The target is the transcription elongation factor GreA: MSQSVPMTEEGYRSLQDELKHLIRVERPKVVQDIAEARSHGDLSENAEYDAAKNRQGFIEGRIKELNDKIARAEVIKPGDVVTDKIVFGASVTLFDVDTDSEVTYKIVGEDEADLKHGKISVTSPVGRALIGHRLDDEVRIKVPSGLKIYEVVNIAYM

The starting design is a 66-residue minibinder: GLEEKLEKYADKLIEYYEKYKKEGKSEETIYVLVMNAMINKEDIDEDFKENPYEYYELFLESYLNR

Folding the sequences together gives this model.
Amino acid sequence: MSQSVPMTEEGYRSLQDELKHLIRVERPKVVQDIAEARSHGDLSENAEYDAAKNRQGFIEGRIKELNDKIARAEVIKPGDVVTDKIVFGASVTLFDVDTDSEVTYKIVGEDEADLKHGKISVTSPVGRALIGHRLDDEVRIKVPSGLKIYEVVNIAYM
Amino acid sequence: GLEEKLEKYADKLIEYYEKYKKEGKSEETIYVLVMNAMINKEDIDEDFKENPYEYYELFLESYLNR
């Protein structure tokens, strides 16, 4: 049995919204698409049927996954006093001294992690190193490629 | 070193950790909640706040032996 995991309020609402959309819109639509594909009966319509069945499987799998994540979520909000410090749920803009560029990460729970969209786990090396820091702090993180040096240039909570 | 400094935070860390453990929270959730509580305390000094993860890991090892 897995215990609950931390999740931001934004992440929880996002999963609930996706679940509602899948149940109310995508599931009925794919059922209709399957029925229409059956009514035709040629090779082109067999390919349409196979594609619709594939999409149905994806939709049902995603619904199950979302239900599991929602059921085990512990929603955690940052406190009023933490606006000047990085804690769980912060969106942090970092200046990478070595690449002369900015990157923004949101510190989230494991079930919300998505590096492609800038969401990092609070227990990741970068996430752990950021906790407790404030605006203008320099953060040094040991990574396999060497030492990463960031400057905290913005902290936001949503 | 850090072990000696940890002693001044230990009572607070034990208090928060045991509270959330008793409530059935996962270890990841406990970490998040304990960090929120410790970092937001006015009477916790900047030494903790600059190294919170290191103090937490040492606390788990030294006081909970887990």

The site on GreA combines the stretch from Q3 to P6, a nonpolar patch including I76, V87, F88 and V122, and a helix end running from R128 into the loop at I131 and G132. The binder lays its second helix across the patch, using V32, L33 and I39. Its preceding loop reaches GreA's E74 and S4 through K25 and S26, and its third helix brings P52 and Y53 to GreA's I131 and R128.

All structures here, and all judgments of whether binding rises, falls or holds, are computed rather than measured. Each mutant is made from the template, the best design so far, and every mutation is in the binder.

The E28S/Y53L mutant's predicted grip on GreA is looser than the starting design's. On helix 2, serine still touches target P6 but loses glutamate's contact with T123 and its hydrogen bond to the E110 backbone. On helix 3, leucine rests against target R128 and A129 but cannot hydrogen-bond to R128 as tyrosine does. The missing polar contacts may explain the decline, though neither mutation can be singled out.

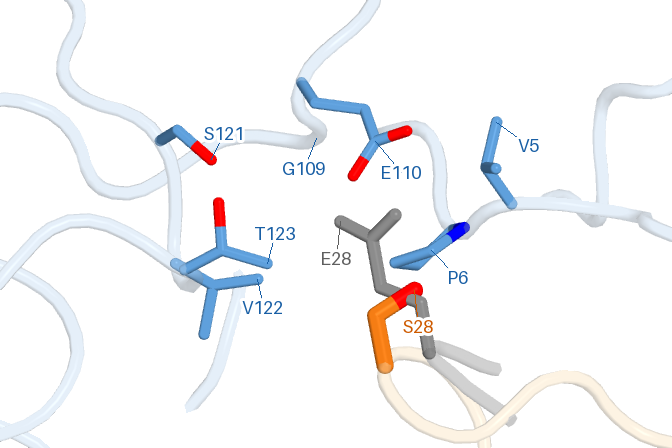
E28S near target P6, E110 and T123, with the old side chain gray, the new one orange and the target's residues blue. Dashes in these pictures mark polar contacts in a single prediction; the description keeps to bonds found in a majority of the models.

As far as predicted binding goes, T29V is beneficial. Threonine, on helix 2, touches only target E74, whereas valine also meets S4, V5 and P6. The two are similar in size, so exchanging a hydroxyl for a methyl probably suits the nonpolar surface of this strand. The binder's S26 also gains a hydrogen bond to target S4. T29V becomes the template.

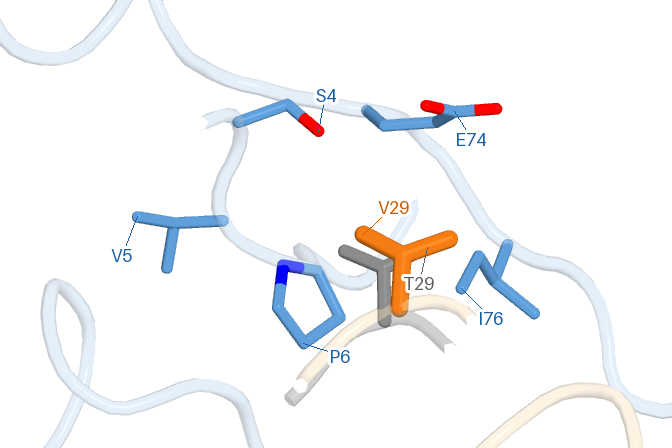
T29V beside target S4, V5, P6 and E74.

The binder bearing E28Q/L33M is expected to engage GreA about as tightly as the template does. Glutamine stays on target P6 and trades contact with T123 for a hydrogen bond to E110. Methionine only grazes target I76, where leucine sits firmly. These changes may be minor or may offset each other, and neither is kept.

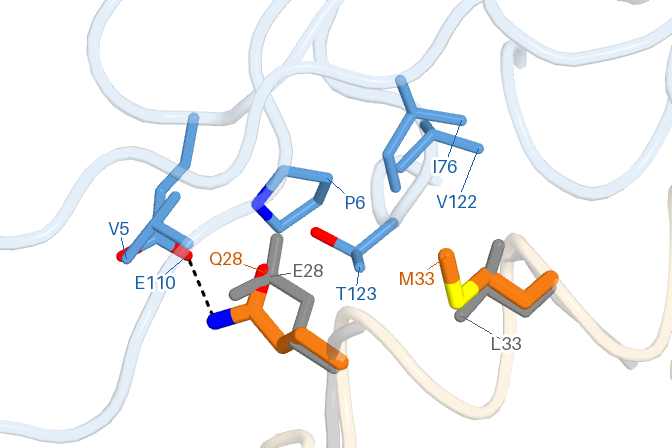
E28Q/L33M with target P6, I76, E110 and T123.

Relative to the template, E46D gives a roughly equivalent binder in the model. Glutamate, on helix 3, hardly reaches target R134, while the shorter aspartate forms a salt bridge with it. Surface ion pairs often yield little because both charges must give up some water, which may apply here. The template keeps E46.

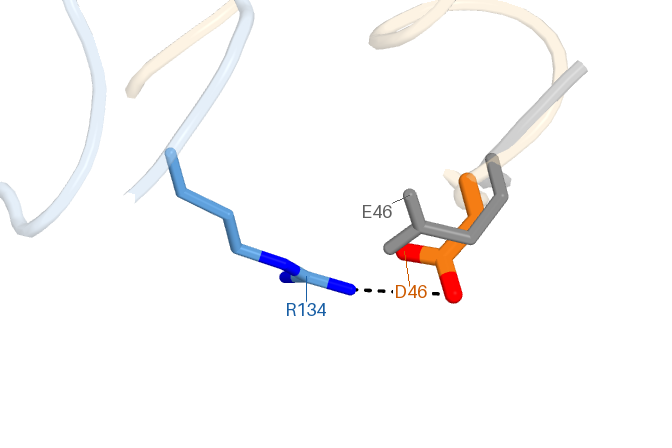
E46D next to target R134.

L33F/I39Q/K49M/E50L is predicted to impair binding severely and is dropped. In the template, L33 rests on target I76, I39 lies among target K85, V87, I131 and G132, K49 meets target K85, and E50 skims target H133. The mutant cannot be placed reliably, so its contacts are unknown. A polar glutamine in isoleucine's largely nonpolar seat is one possible cause, and the bulk of phenylalanine is another.

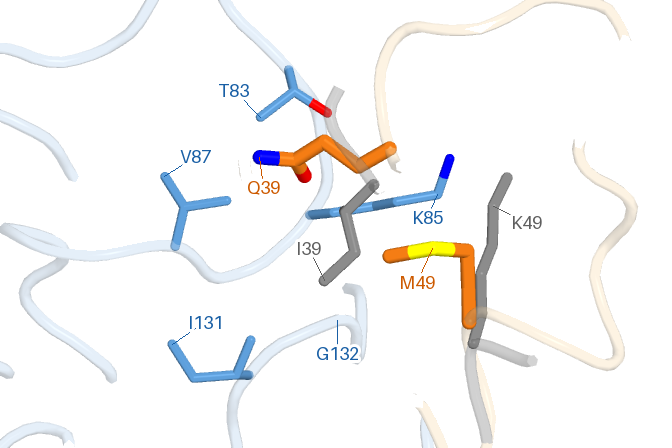
I39Q and K49M among target K85, V87, I131 and G132.

The E7K/V34T/N40L/L64K mutant's modelled grip is about as tight as before. Binder positions 7, 34 and 64 make no lasting contact with GreA in either form. At position 40, on helix 2, leucine exchanges asparagine's hydrogen bond to target T83 for nonpolar contact with V82 and V87. Neighbouring contacts shift too, with no net gain, and the template stands.

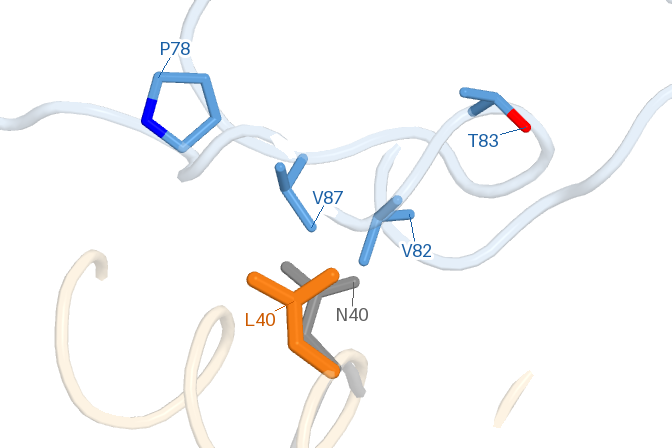
N40L near target V82, T83 and V87.

For computed binding, L33A is detrimental. Leucine reaches from helix 2 to target I76, but alanine is too short to hold any contact. This single mutation suggests that the position needs a sizeable nonpolar side chain, which also fits the earlier tolerance of methionine. L33 stays.

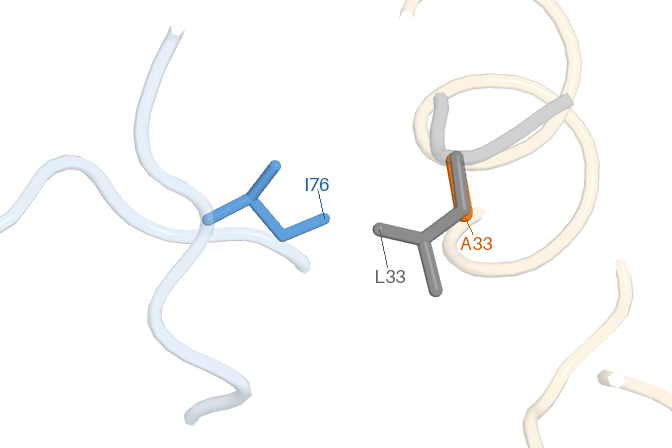
L33A facing target I76.

The binder bearing V29E/N40H is predicted to engage GreA far less tightly than the template, and is discarded. Glutamate retains valine's neighbours and hydrogen-bonds to target S4, but puts a negative charge beside target E74. The binder's E28 likewise ends up near target E110, and its S26 loses a hydrogen bond to target S4. Histidine touches target T83 without asparagine's hydrogen bond. Charge repulsion is a plausible contributor, though the two mutations are not separated.

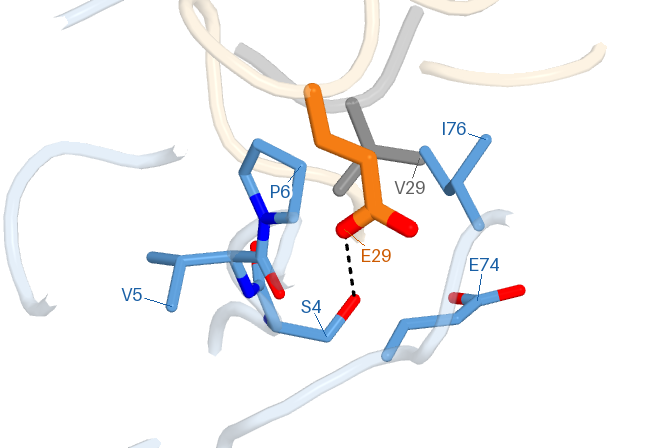
V29E with target S4, V5, P6 and E74.

Compared with the template, Y31M/V32Q makes an about equally good binder by prediction. Tyrosine only brushes target V122, R128 and I131, and methionine holds no contact. Glutamine keeps valine's contacts with target P6 and V122 but loses I76 and F88. Gains elsewhere, including a backbone hydrogen bond from binder I39 to target K85, may compensate. The template is unchanged.

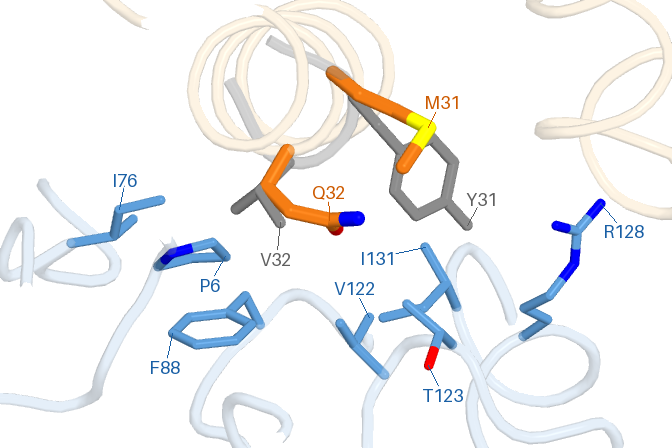
Y31M/V32Q near target P6, I76, F88, V122 and R128.

E28D appears in the model to have no real effect on binding. The shorter aspartate preserves the charge and the contact with target P6, but no longer reaches T123. That contact therefore seems to matter little. The mutation is not carried forward.

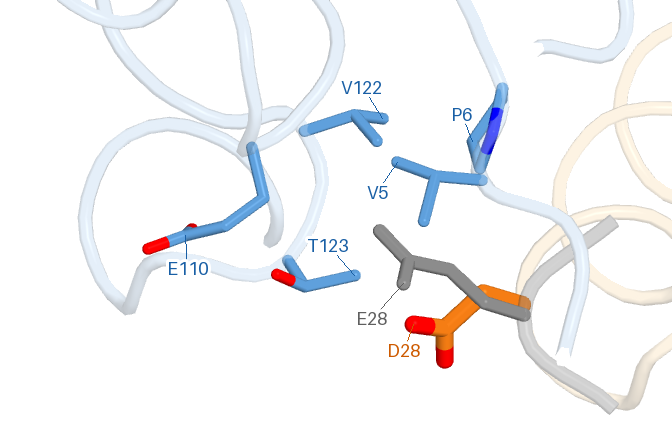
E28D beside target P6, E110 and T123.

The S26Y/N36W mutant's predicted hold on GreA is much looser than before, and it is set aside. The template's small loop residue S26 hydrogen-bonds to target S4, while its N36 lies just within reach of target I76, K77, V87 and F88. Two large aromatic rings may not fit these spaces, but there is no trustworthy model of the mutant complex to confirm this.

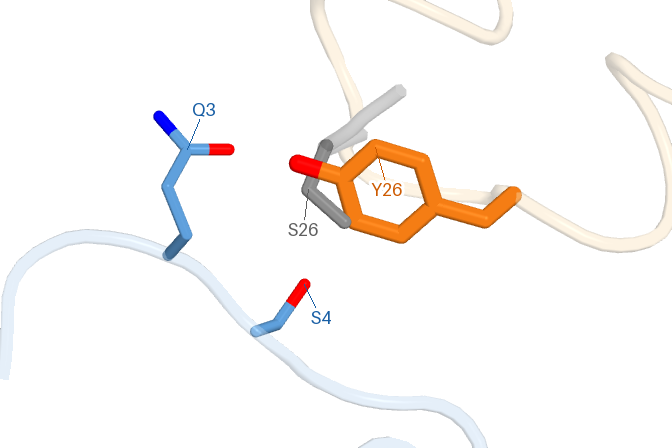
S26Y overlaid on the template's pose, with target Q3 and S4.

Where predicted binding is concerned, E28P/P52K is beneficial. Proline, often well accommodated at the start of a helix, touches target Q3 in place of glutamate's P6 and T123. At position 52, lysine retains the contact with target I131 and adds hydrogen bonds to the backbone of R128, A129 and I131. A helix end offers free carbonyl oxygens, which probably suit lysine's positive tip. The gain belongs to the pair, and both join T29V in the template.

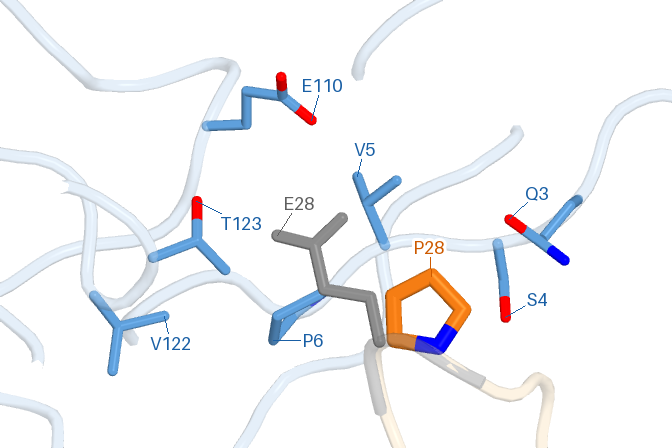
E28P near target Q3, P6 and T123.

The binder bearing P28E/I39F is expected to hold GreA less tightly than this new template does. The restored glutamate touches target V5 and P6 instead of Q3. Phenylalanine preserves the backbone hydrogen bond to target K85 and the contacts with I131 and G132, but loses isoleucine's packing against K85 and V87. A flat ring may fit less well than a branched chain, although removing proline could also contribute. Neither mutation is kept.

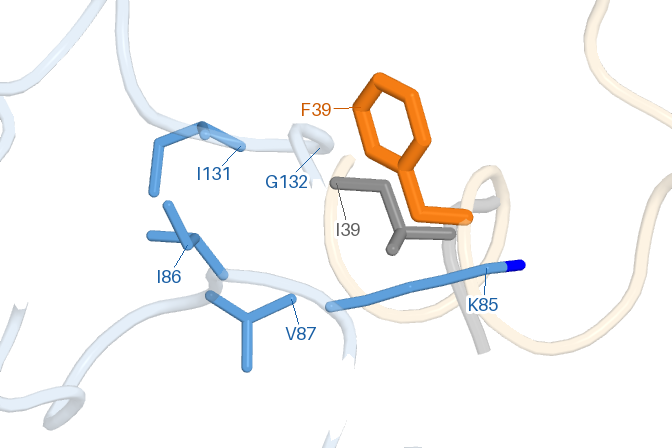
I39F among target K85, V87, I131 and G132.

Relative to the template, K25D/N40I/E50Q/K52S makes a far poorer predicted binder, with no dependable bound arrangement. Aspartate puts an acid where K25 forms a salt bridge with target E74. Isoleucine cannot supply asparagine's hydrogen bond, now to the target P78 backbone, and serine is probably too short to reproduce lysine's bonds at the helix end. The binder's E50 has only a glancing contact to lose. Several losses may add up, and the template stays.

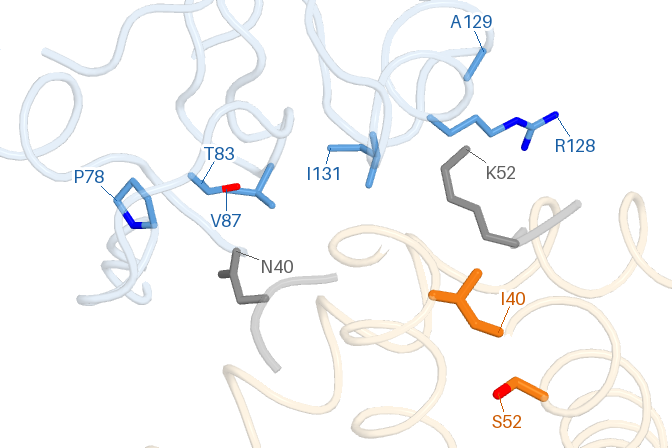
K52S and N40I overlaid on the template's pose, with target P78, R128, A129 and I131.

S26N/V32M/N36V/E50Y is computed to weaken binding greatly and is also dropped. It alters S26, which hydrogen-bonds to target S4, and V32, which nestles against target P6, I76, F88 and V122. The binder's N36 and E50 are marginal to the interface. Longer side chains at 26 and 32 might crowd the site, but the mutant's placement is too uncertain to tell.

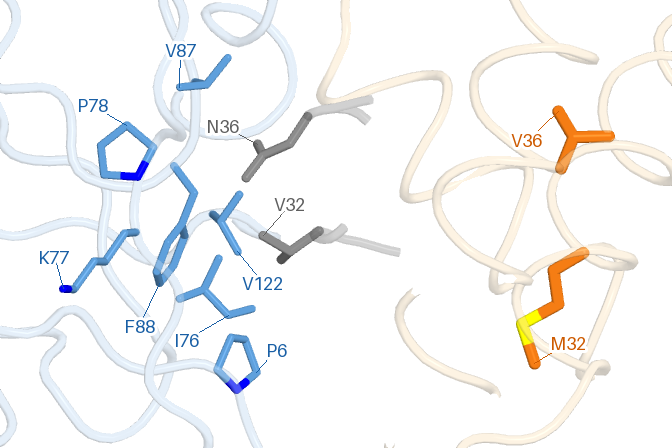
V32M and N36V overlaid on the template's pose, near target P6, I76, V87 and F88.

The K49S/Y53P mutant's modelled grip is far looser than the template's. Lysine here lies against target G132 and H133 and forms a salt bridge with D137, whereas serine makes only a hydrogen bond to the G132 backbone. Proline touches target R128 without tyrosine's hydrogen bond and may also distort helix 3. The binder's I39 loses its backbone bond to target K85, suggesting a wider disturbance. The mutant is discarded.

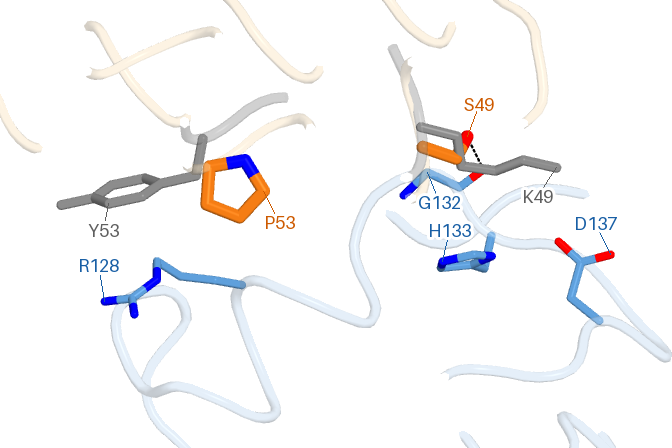
K49S/Y53P with target R128, G132, H133 and D137.

In terms of predicted binding, A10L/I14E/D43P/K49V is beneficial. Binder positions 10 and 14, on helix 1, and 43, in a loop, have no persistent contact with GreA before or after. Valine stays against target G132 and H133 but gives up lysine's salt bridge to D137, and binder V32 loses touch with target V122. The contacts do not explain the gain, which might come from a steadier binder fold. All four mutations enter the template.

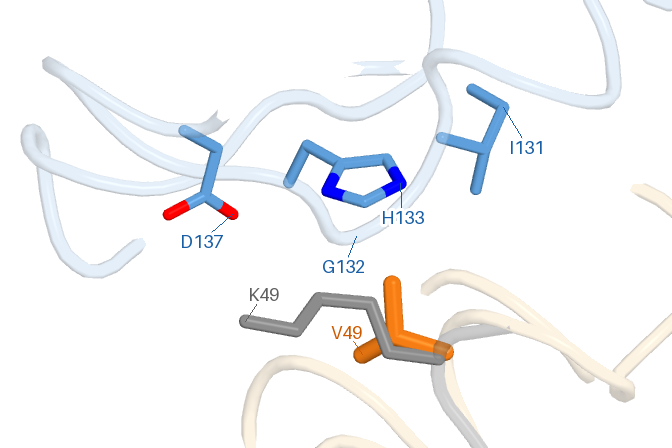
K49V beside target G132, H133 and D137.

The binder bearing L13M/S62E is predicted to engage GreA much less tightly than the template. Neither position, on helices 1 and 3 respectively, holds a target contact in either form. Even so, binder V49 leaves target G132 and H133, and binder K52 loses its bond to the target R128 backbone, while helix 2 gains contacts. The effect is presumably indirect, perhaps through a shift of helix 3. The pair is not kept.

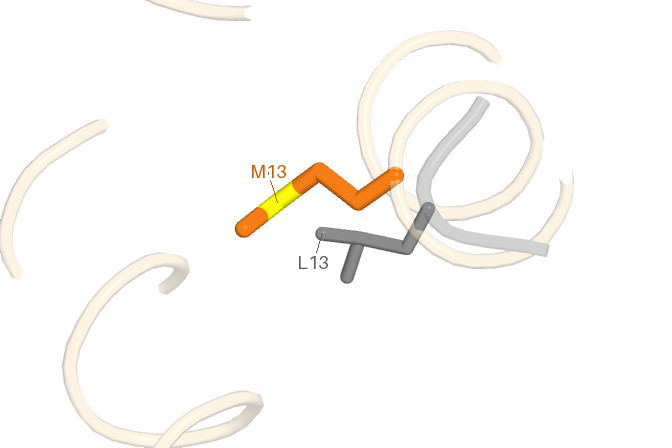
L13M, with no target residue close enough to be drawn.

Against the template, K25D/P28K/V29I/Y53L gives a much poorer binder by computation, and no bound position can be assigned with confidence. The new side chains cannot recreate K25's salt bridge to target E74 or Y53's hydrogen bond to target R128. They also add bulk where P28 meets target Q3 and V29 meets target V5, P6 and E74. Disturbing both ends of the interface may be responsible. The template is retained.

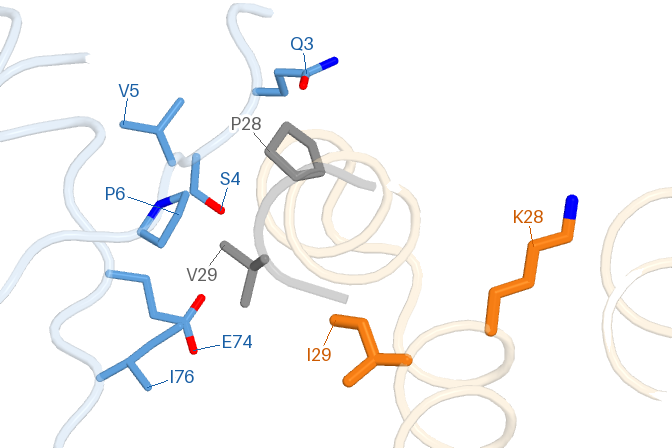
V29I and P28K overlaid on the template's pose, with target Q3, V5, P6 and E74.

The best design overall carries A10L/I14E/E28P/T29V/D43P/K49V/P52K. It is predicted to bind far better than the start, and its interface is modelled with confidence.

Its sequence is: GLEEKLEKYLDKLEEYYEKYKKEGKSEPVIYVLVMNAMINKEPIDEDFVENKYEYYELFLESYLNR

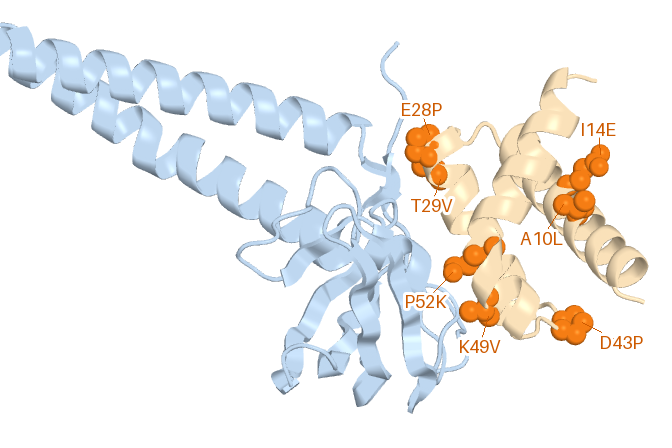
The whole final complex, with GreA pale blue, the binder pale orange and the side chains that differ from the start as orange spheres.

For this site, the predictions favor an aliphatic face on the binder's second helix. The clearest evidence, from single mutations, supports valine at 29 against target V5 and P6, and a leucine-sized side chain at 33 against target I76. Evidence from combined mutations supports a branched residue at 39 between target V87 and I131. Binder positions 28, 32 and 40 tolerate some variation, with proline, valine and asparagine in the best design.

The predictions also favor polar anchors on either side of that face. At one end, binder K25 pairs with target E74, and a small S26 hydrogen-bonds to target S4. At the other, binder K52 reaches the backbone at GreA's helix end and Y53 hydrogen-bonds to target R128, while valine suffices at 49 against target G132 and H133. These roles are inferred from contacts and combined mutations, since none is tested alone.

The models argue against shrinking binder position 33 to alanine and, less directly, against acids at 25 or 29 near target E74, large rings at 26, 36 or 39, and replacing the tyrosine at 53. They also show that an added salt bridge need not help, and that mutations away from the interface can move predicted binding in either direction.